The binder covers a patch of helices, strands and loops on a bacterial MJ1316 RNA cyclic group end recognition domain-containing protein, where aromatic and aliphatic side chains lie among charged ones. It is a nanobody, and both chains are numbered sequentially, without an antibody numbering scheme. Every structure and binding effect here is a computed estimate, plausible perhaps, but never measured.

Target sequence: MIPIHELLNRIRWDKTYGDAEFVIGYYDRLEDRVLRVSFRELFFPEENHFSFQLVDANGELHDIPYHRVREVFRNGKLIWHREQSC

Starting nanobody: QVQLQESGGGLVQPGGSLRLSCAASGFTGEIVLMSWVRQAPGEGREWVSYINPQNNKIYYARSVKGRFTIARDNVKNTLYLLMDSLKSDDTAVYYCARAARYRGGQIATLHWGQGTQVTVSS

In silico complex, binder last:
């Protein structure tokens, strides 16, 4: 499984591949589960940073570290997934 | 080339006021976020306020609501943060951050300025 930042760069630079509906699943410590959010609610730093910005349901902007990302869907199909115990 | 330049920081007494400015240039995409973020020494970044330029919706962090006002001047391509009733807890480097979507893409790229220091000291 490629690193998440490489997947994000592919989505950014490949116009055909990136022209789709994407959803990220990330681990939320407070809810103790994976939460899913549309790419449309996210902001990605210009350079290789260790986090992205998320707008939550209350409109608040949060930093989410990439190591908490568990899954990515493209048009409803799982295209990336992180193993919990590895 | 995209540029964001903050200014207006400085030393101020508690209860004082400051106005921060962020001049933007070189943006060719659709702007989808205009924001202020602060970082105190040894702490994580705290998102302070933003404008969604698509619908002009404005957000404030609870720590600054009622004391800070975000505003923009589209002619000067400048974002402002008006800070009133300043407290020592407001001491931080303040960054503006702006997100754009390029060429109809789905990814919003977040750009950061260099920061301006605000110090609230008695």
């Amino acid at each position: 499984m490629i690193p998440i930042h490489e997947l994000l760069n592919r989505i950014r630079w490949d116009k055909t591949y990136g022209d789709a509906e994407f959803v990220i699943g990330y681990y939320d410590r407070l809810e103790d589960r994976v939460l899913r959010v549309s790419f449309r609610e996210l902001f990605f730093p210009e350079e290789n940073h260790f986090s992205f910005q998320l707008v939550d349901a209350n409109g608040e902007l949060h930093d989410i570290p990439y190591h908490r990302v568990r899954e990515v869907f493209r048009n409803g199909k799982l295209i990336w997934h992180r193993e919990q115990s590895c | 080339q995209v540029q964001l330049q903050e200014s207006g920081g400085g030393l101020v007494q508690p209860g004082g006021s400051l106005r921060l400015s962020c001049a933007a240039s070189g943006f060719t995409g659709e702007i989808v976020l205009m924001s202020w973020v602060r970082q105190a020494p040894g702490e994580g970044r705290e998102w302070v306020s933003y404008i969604n330029p698509q619908n002009n919706k404005i957000y404030y962090a609870r720590s600054v609501k009622g004391r800070f006002t975000i505003a923009r001047d589209n002619v000067k391509n400048t974002l402002y943060l008006l800070m009133d009733s300043l407290k020592s807890d407001d001491t931080a480097v303040y960054y503006c951050a702006r997100a754009a979507r390029y060429r109809g893409g789905q990814i919003a790229t977040l750009h950061w300025g260099q920061g301006t220091q605000v110090t609230v000291s008695s």

At the start, the binder's Val32 and Leu33 in CDR1 and Ala99 and Ala108 in CDR3 gather around target Phe43. The CDR3 backbone hydrogen-bonds to target Phe44 and Glu46, while binder Trp47, Tyr50 and Tyr59 cover the target from Gly59 to Leu61. Each variant changes the binder and is compared with the working design, meaning the best so far.

What does Y59E+L110Y do to the starting design?

Prediction: Affinity is much lower, and the starting design stays. In CDR2, Tyr59 lies against target Gly59 and Glu60; in CDR3, Leu110 meets target Gln53 and bonds through its backbone to Phe44 and Glu46. The variant cannot be placed reliably, so its contacts are unknown. Repulsion from target Glu60 and crowding by the new ring are both possible.

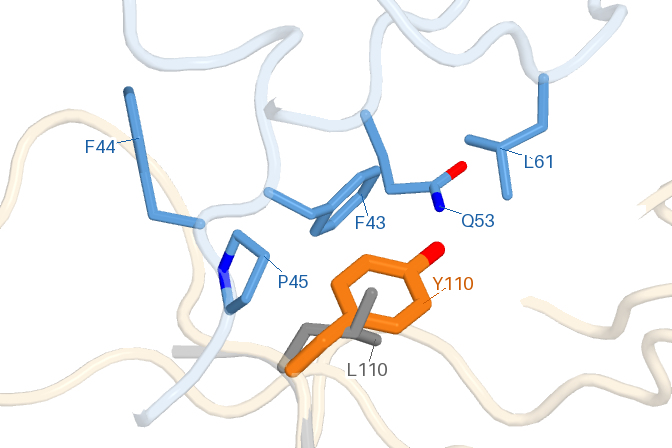
L110Y laid onto the earlier pose, with the old side chain gray, the new one orange and target residues, including Phe43, Phe44 and Gln53, blue. The close-ups each come from a single predicted structure, whose polar contacts are dashed; some don't hold up in repeat predictions, and the text doesn't count them.

How does A108Y fare?

Prediction: This variant has much lower predicted affinity and is dropped. Binder Ala108 rests on target Phe43 while its backbone pairs with that of Phe44. With tyrosine, no dependable arrangement emerges. Backbones this close probably leave little room for a large ring.

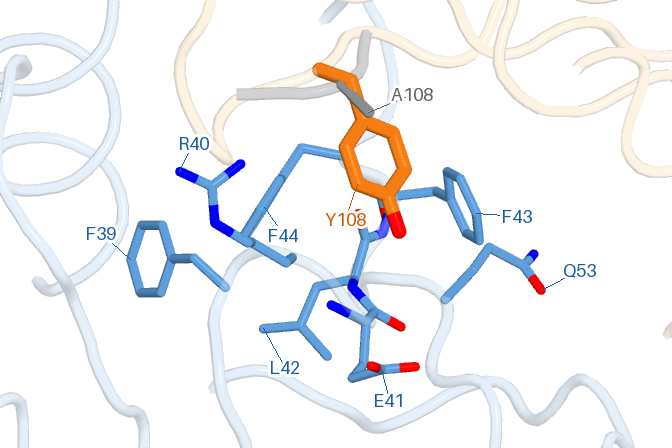
A108Y overlaid on the earlier pose, beside target Phe39, Phe43 and Phe44.

What follows from K57F+Y102D?

Prediction: Affinity is higher, and both changes enter the working design. Neither Lys57 in CDR2 nor Tyr102 in CDR3 has a lasting target contact. The new Phe57 grazes target Gly59, and Asp102 just reaches target Lys15. An acid may suit this basic neighborhood, though binder Arg101 also comes near the like-charged target Arg40. These light contacts do not show which change helps.

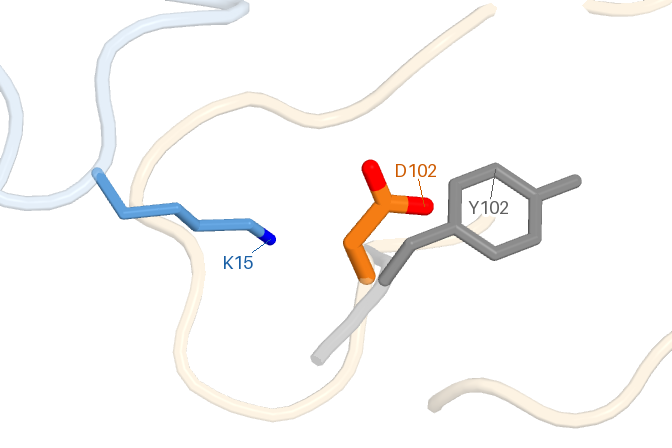
Y102D beside target Lys15.

What happens with V32E+R103Q?

Prediction: The computed affinity is much lower, so neither change is kept. Binder Val32 sits against target Phe43, whereas Arg103 in CDR3 has no regular partner. The variant's position is uncertain. Putting a carboxylate against a nonpolar ring is a likely cost, but the changes are not tested separately.

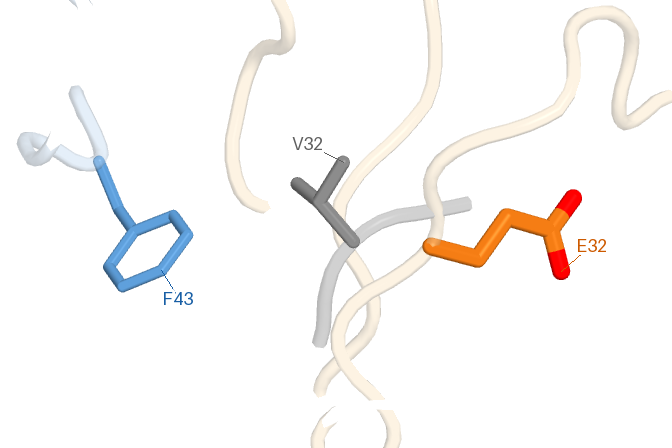
V32E superimposed on the earlier pose, next to target Phe43.

What is the effect of I107G?

Prediction: Affinity is higher, and Gly107 is carried forward. Ile107 in CDR3 contacts target Ile11, Arg12, Phe39 and Phe44, while glycine only brushes Phe39 and Leu42. Its neighbors gain, however: binder Asp102 meets target Trp13, binder Gln106 meets target Phe39, and binder Ala108 adds a backbone hydrogen bond to target Leu42. Removing a branched side chain may let the whole loop settle more closely.

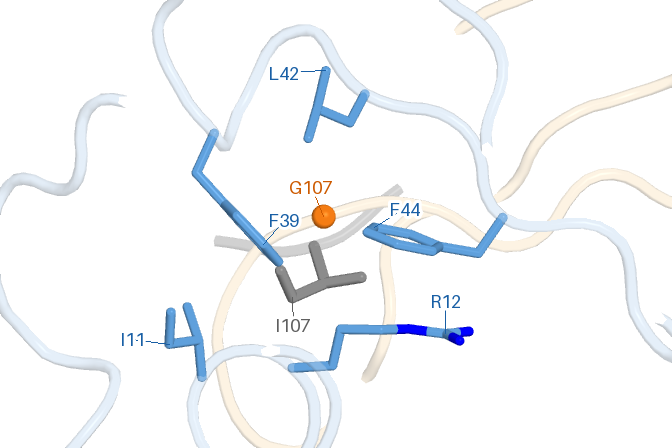
I107G among target Ile11, Arg12, Phe39, Leu42 and Phe44.

How does A99F compare?

Prediction: Affinity comes out lower, and Ala99 stays. Either side chain at this CDR3 position touches target Phe43. Binder Glu30 gains a salt bridge to target Arg40, and binder Leu110 reaches target Pro45 but loses its backbone bond to Glu46. Binder Asp102 also loses a salt bridge to target Arg12 and its contact with Trp13. The added bulk seems to displace the loop.

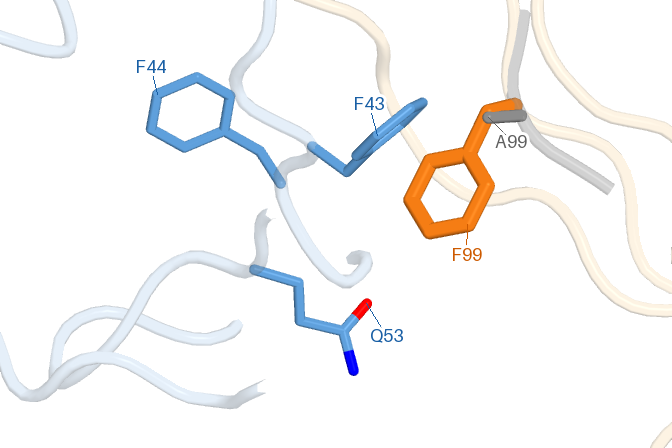
A99F with target Phe43, Phe44 and Gln53.

What about G105L?

Prediction: Affinity is about the same, and the working design keeps Gly105. This CDR3 glycine bonds to the backbone of target Arg12; leucine instead leans on Trp13 and Lys15. Binder Arg101 gains contact with target Arg40, while binder Asp102 leaves target Arg12 and Trp13. Gains and losses appear to cancel.

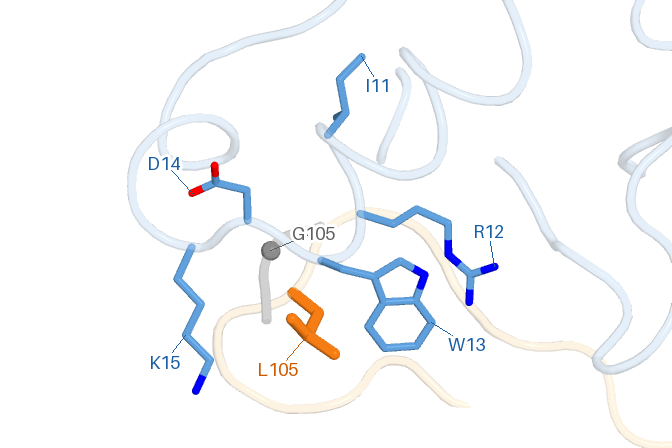
G105L near target Arg12, Trp13 and Lys15.

Where does Y50T+Y59L lead?

Prediction: It leads to lower predicted affinity, and both CDR2 tyrosines remain. Binder Tyr50 covers target Val55, Gly59 and Leu61 and hydrogen-bonds to the Gly59 backbone; threonine scarcely reaches Gly59. At binder position 59, leucine exchanges target Gly59 and Glu60 for Asn58. Framework Trp47 shifts from target Leu61 toward Asn58 and Gly59, and binder Ala108 loses its bond to target Leu42. The smaller side chains probably cover this stretch less well.

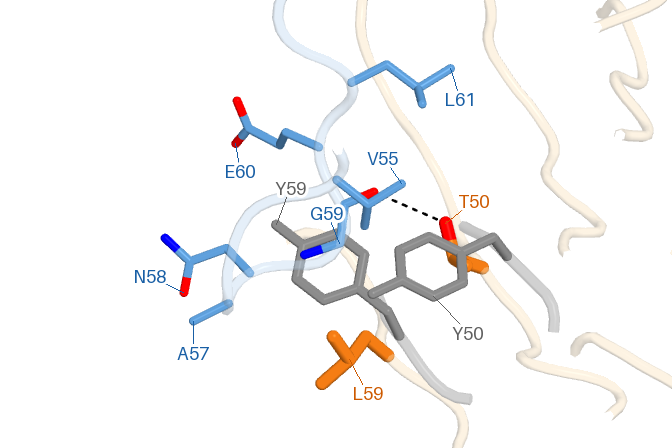
Y50T+Y59L with target Val55, Asn58, Gly59, Glu60 and Leu61.

What does G104V do?

Prediction: Affinity is lower, so glycine is retained. Gly104 in CDR3 forms a backbone hydrogen bond with target Lys15, whereas valine only skims Arg12, Trp13 and Lys15. Binder Arg103 gains contact with target Trp13, but the bridge from binder Asp102 to target Arg12 disappears. Valine may restrict a turn that glycine makes easily.

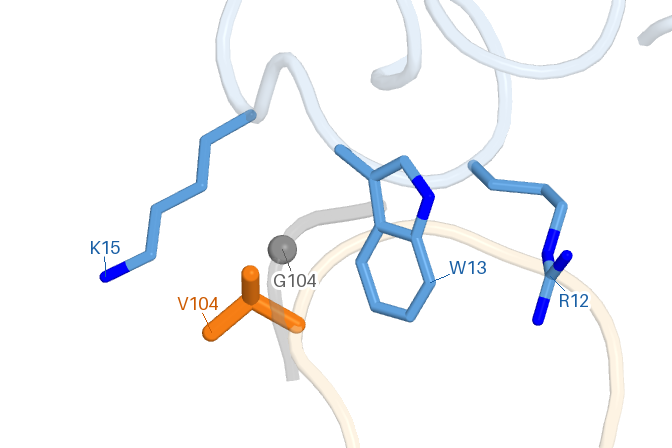
G104V beside target Arg12, Trp13 and Lys15.

How does N52F+R103Y turn out?

Prediction: The pair gives lower modelled affinity and is set aside. Asn52 in CDR2 has no consistent contact, while phenylalanine reaches target Phe43 and Val55. At binder position 103, a faint touch on target Lys15 becomes packing against Trp13. Binder Tyr50 also gains a hydrogen bond to the backbone of target Leu61. These added contacts do not explain the decline.

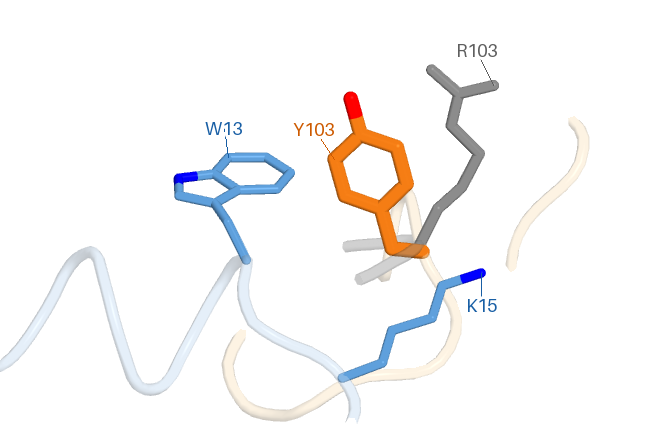
R103Y with target Trp13 and Lys15.

What comes of G29Y+G105R?

Prediction: Affinity is much lower, and the working design is unchanged. Gly29 in CDR1 has no stable partner, while Gly105 bonds to the backbone of target Arg12. The variant has no trustworthy placement. Since leucine is tolerated at 105, losing that glycine is unlikely to be the whole cause; arginine's charge or the new tyrosine may matter.

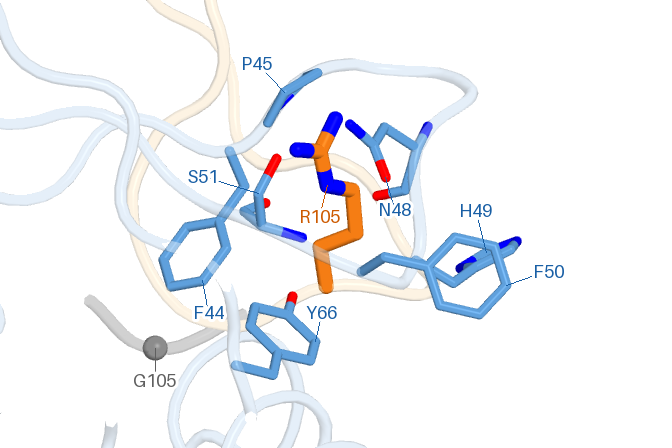
G105R laid onto the earlier pose, with target Phe44, His49, Phe50 and Tyr66.

What happens with V32L+R103Y?

Prediction: Affinity is higher, and this becomes the working design. Where binder Val32 rests on target Phe43, leucine lightly touches the stretch from Arg40 to Phe43. Binder Tyr103, like the arginine, just grazes target Lys15. Elsewhere, binder Glu30 bridges to target Arg40, binder Tyr50 bonds to the target Leu61 backbone, and binder Phe57 replaces Tyr59 against target Gly59. Binder Ala108 loses its bond to target Leu42. R103Y also appears in a poorer variant, which hints at a role for Leu32 without isolating it.

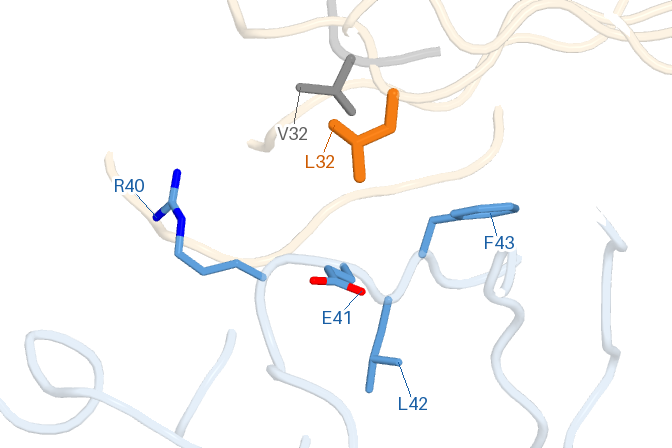
V32L alongside target Arg40, Glu41, Leu42 and Phe43.

How does Q54L+N55R fare?

Prediction: With these CDR2 changes the predicted affinity is higher, and both are kept. Position 54 makes no lasting contact before or after. Asn55 makes none either, but Arg55 forms a salt bridge with target Glu41, hydrogen-bonds to the target Val55 backbone and lies along Asp56 and Ala57. Binder Leu32 and Asn52 also settle onto target Phe43 and Val55, respectively. Arginine's reach and charge plausibly suit this acidic area, though Leu54 may contribute indirectly.

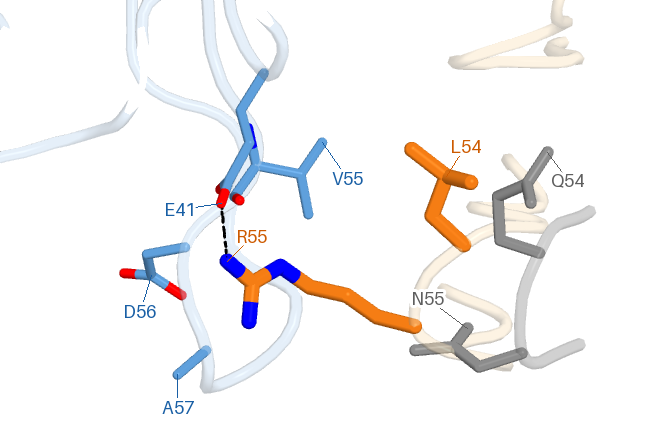
Q54L+N55R with target Glu41, Val55, Asp56 and Ala57.

What is the effect of Q106I+G107S?

Prediction: Affinity is much lower, and the pair is discarded. Binder Gln106 lies against target Ile11, Phe39 and Arg40 and hydrogen-bonds to the backbones of Gly18 and Ala20. Both original CDR3 residues also pair with the target Arg12 backbone. Isoleucine touches target Ile11, Gly18 and Phe39 without those bonds, while serine bonds to Arg12 and contacts Phe39 and Phe44. Binder Asp102 loses target Arg12 and Trp13, and binder Arg55 its bond to target Val55. The new contacts apparently cannot replace the polar network.

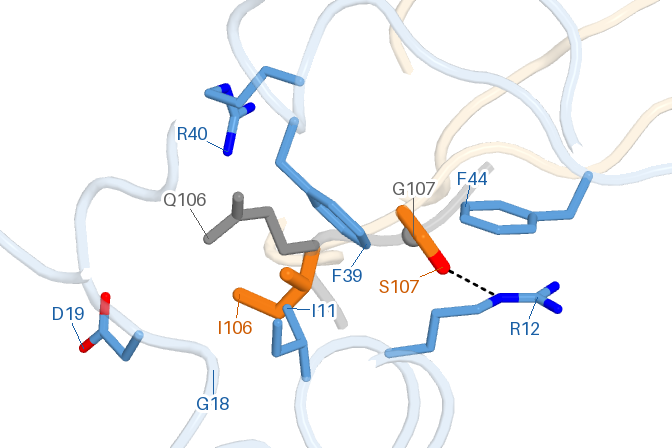
Q106I+G107S among target Ile11, Arg12, Gly18, Phe39 and Phe44.

What does R101Y+D102F bring?

Prediction: It brings much lower computed affinity and is not kept. In CDR3, Arg101 lies against target Arg40 and bonds to its backbone despite their like charges, while Asp102 bridges to target Arg12 and touches Trp13. The aromatic pair yields no reliable complex. Losing the polar links may outweigh any relief from repulsion.

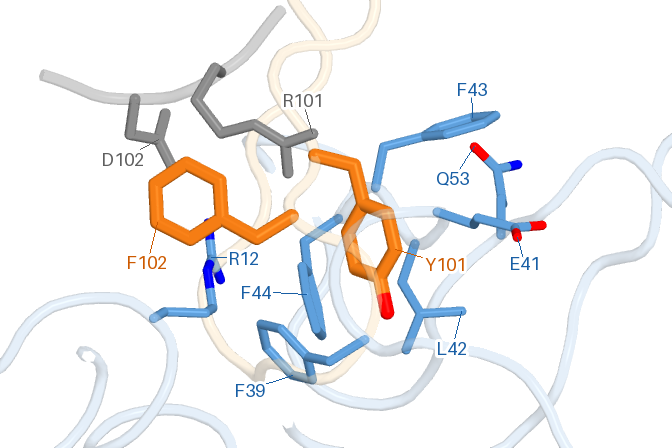
R101Y+D102F overlaid on the earlier pose, with target Arg12, Phe39 and Phe43.

How does R55S+T109I compare?

Prediction: Affinity is much lower, leaving the working design as it is. Binder Arg55 links target Glu41 with the stretch from Val55 to Ala57, and Thr109 in CDR3 hydrogen-bonds to target Arg12 and touches Glu46. The new contacts cannot be assigned with confidence. Serine lacks arginine's length and charge, and isoleucine lacks threonine's hydroxyl, so either could be responsible.

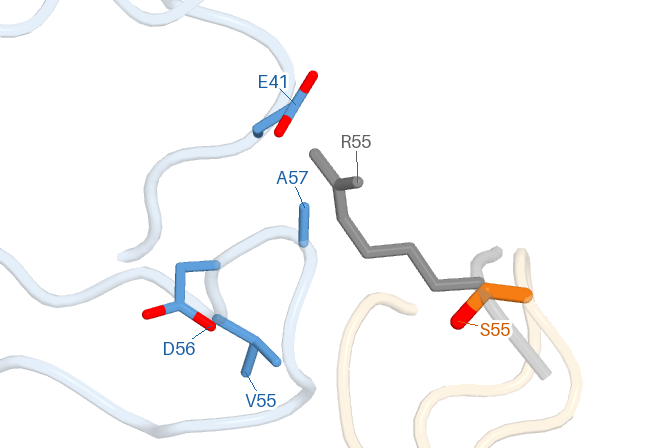
R55S superimposed on the earlier pose, near target Glu41, Val55, Asp56 and Ala57.

What follows from L32D+L110F?

Prediction: The expected affinity is much lower, and both leucines stay. Each rests on target Phe43, and binder Leu110 also pairs with the backbones of target Phe44 and Glu46. How the variant would sit is unclear. A charge beside Phe43, or a rigid ring beside the paired backbones, could disturb the fit.

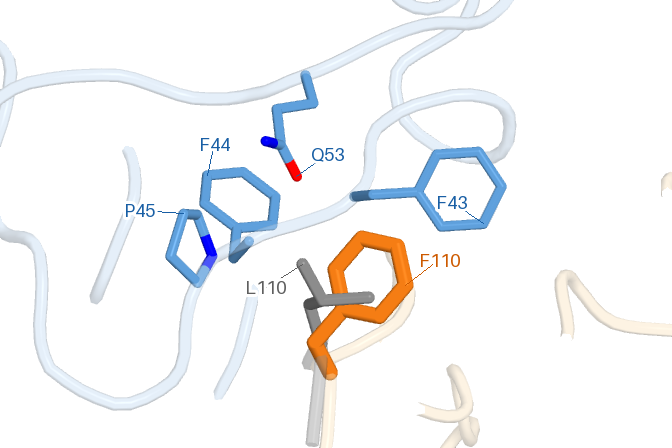
L110F with target Phe43, Phe44, Pro45 and Gln53.

The best design overall carries V32L+Q54L+N55R+K57F+Y102D+R103Y+I107G. Its predicted affinity is much higher than that of the start, and its interface is modelled with confidence.

Final nanobody: QVQLQESGGGLVQPGGSLRLSCAASGFTGEILLMSWVRQAPGEGREWVSYINPLRNFIYYARSVKGRFTIARDNVKNTLYLLMDSLKSDDTAVYYCARAARDYGGQGATLHWGQGTQVTVSS

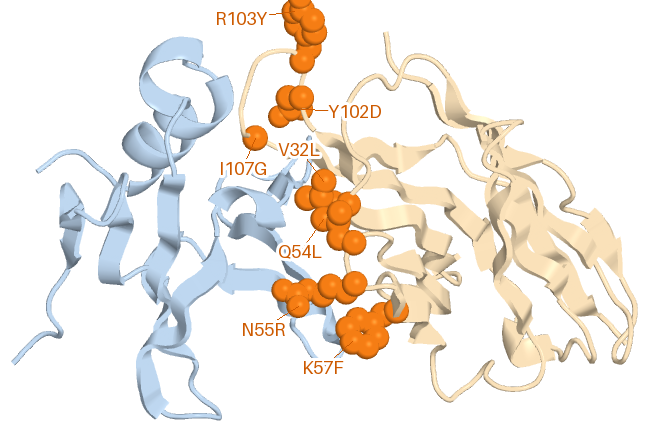
The whole final complex, with the target pale blue, the binder pale orange and side chains that differ from the start as orange spheres.

What does this target want from a binder?

The predictions favor modest nonpolar side chains around target Phe43: leucines at binder positions 32, 33 and 110, and alanines at 99 and 108, with the CDR3 backbone paired to target Phe44 and Glu46. Toward the helix bearing target Arg12, they favor glycines at binder positions 104 and 107 and polar links from Asp102, Gln106 and Thr109. Binder Trp47, Tyr50 and Phe57 provide aromatic cover for target Gly59 and Leu61, while the long, positive binder Arg55 reaches target Glu41.

They disfavor added bulk at binder positions 99, 104 and 108. On the less certain evidence of paired changes, they also disfavor acids at 32, aromatic rings at 110, smaller replacements for the CDR2 tyrosines and nonpolar replacements for the polar CDR3 links. Extra side-chain contact does not by itself raise predicted affinity here; preserving the loop's hydrogen bonds and salt bridge seems to matter more.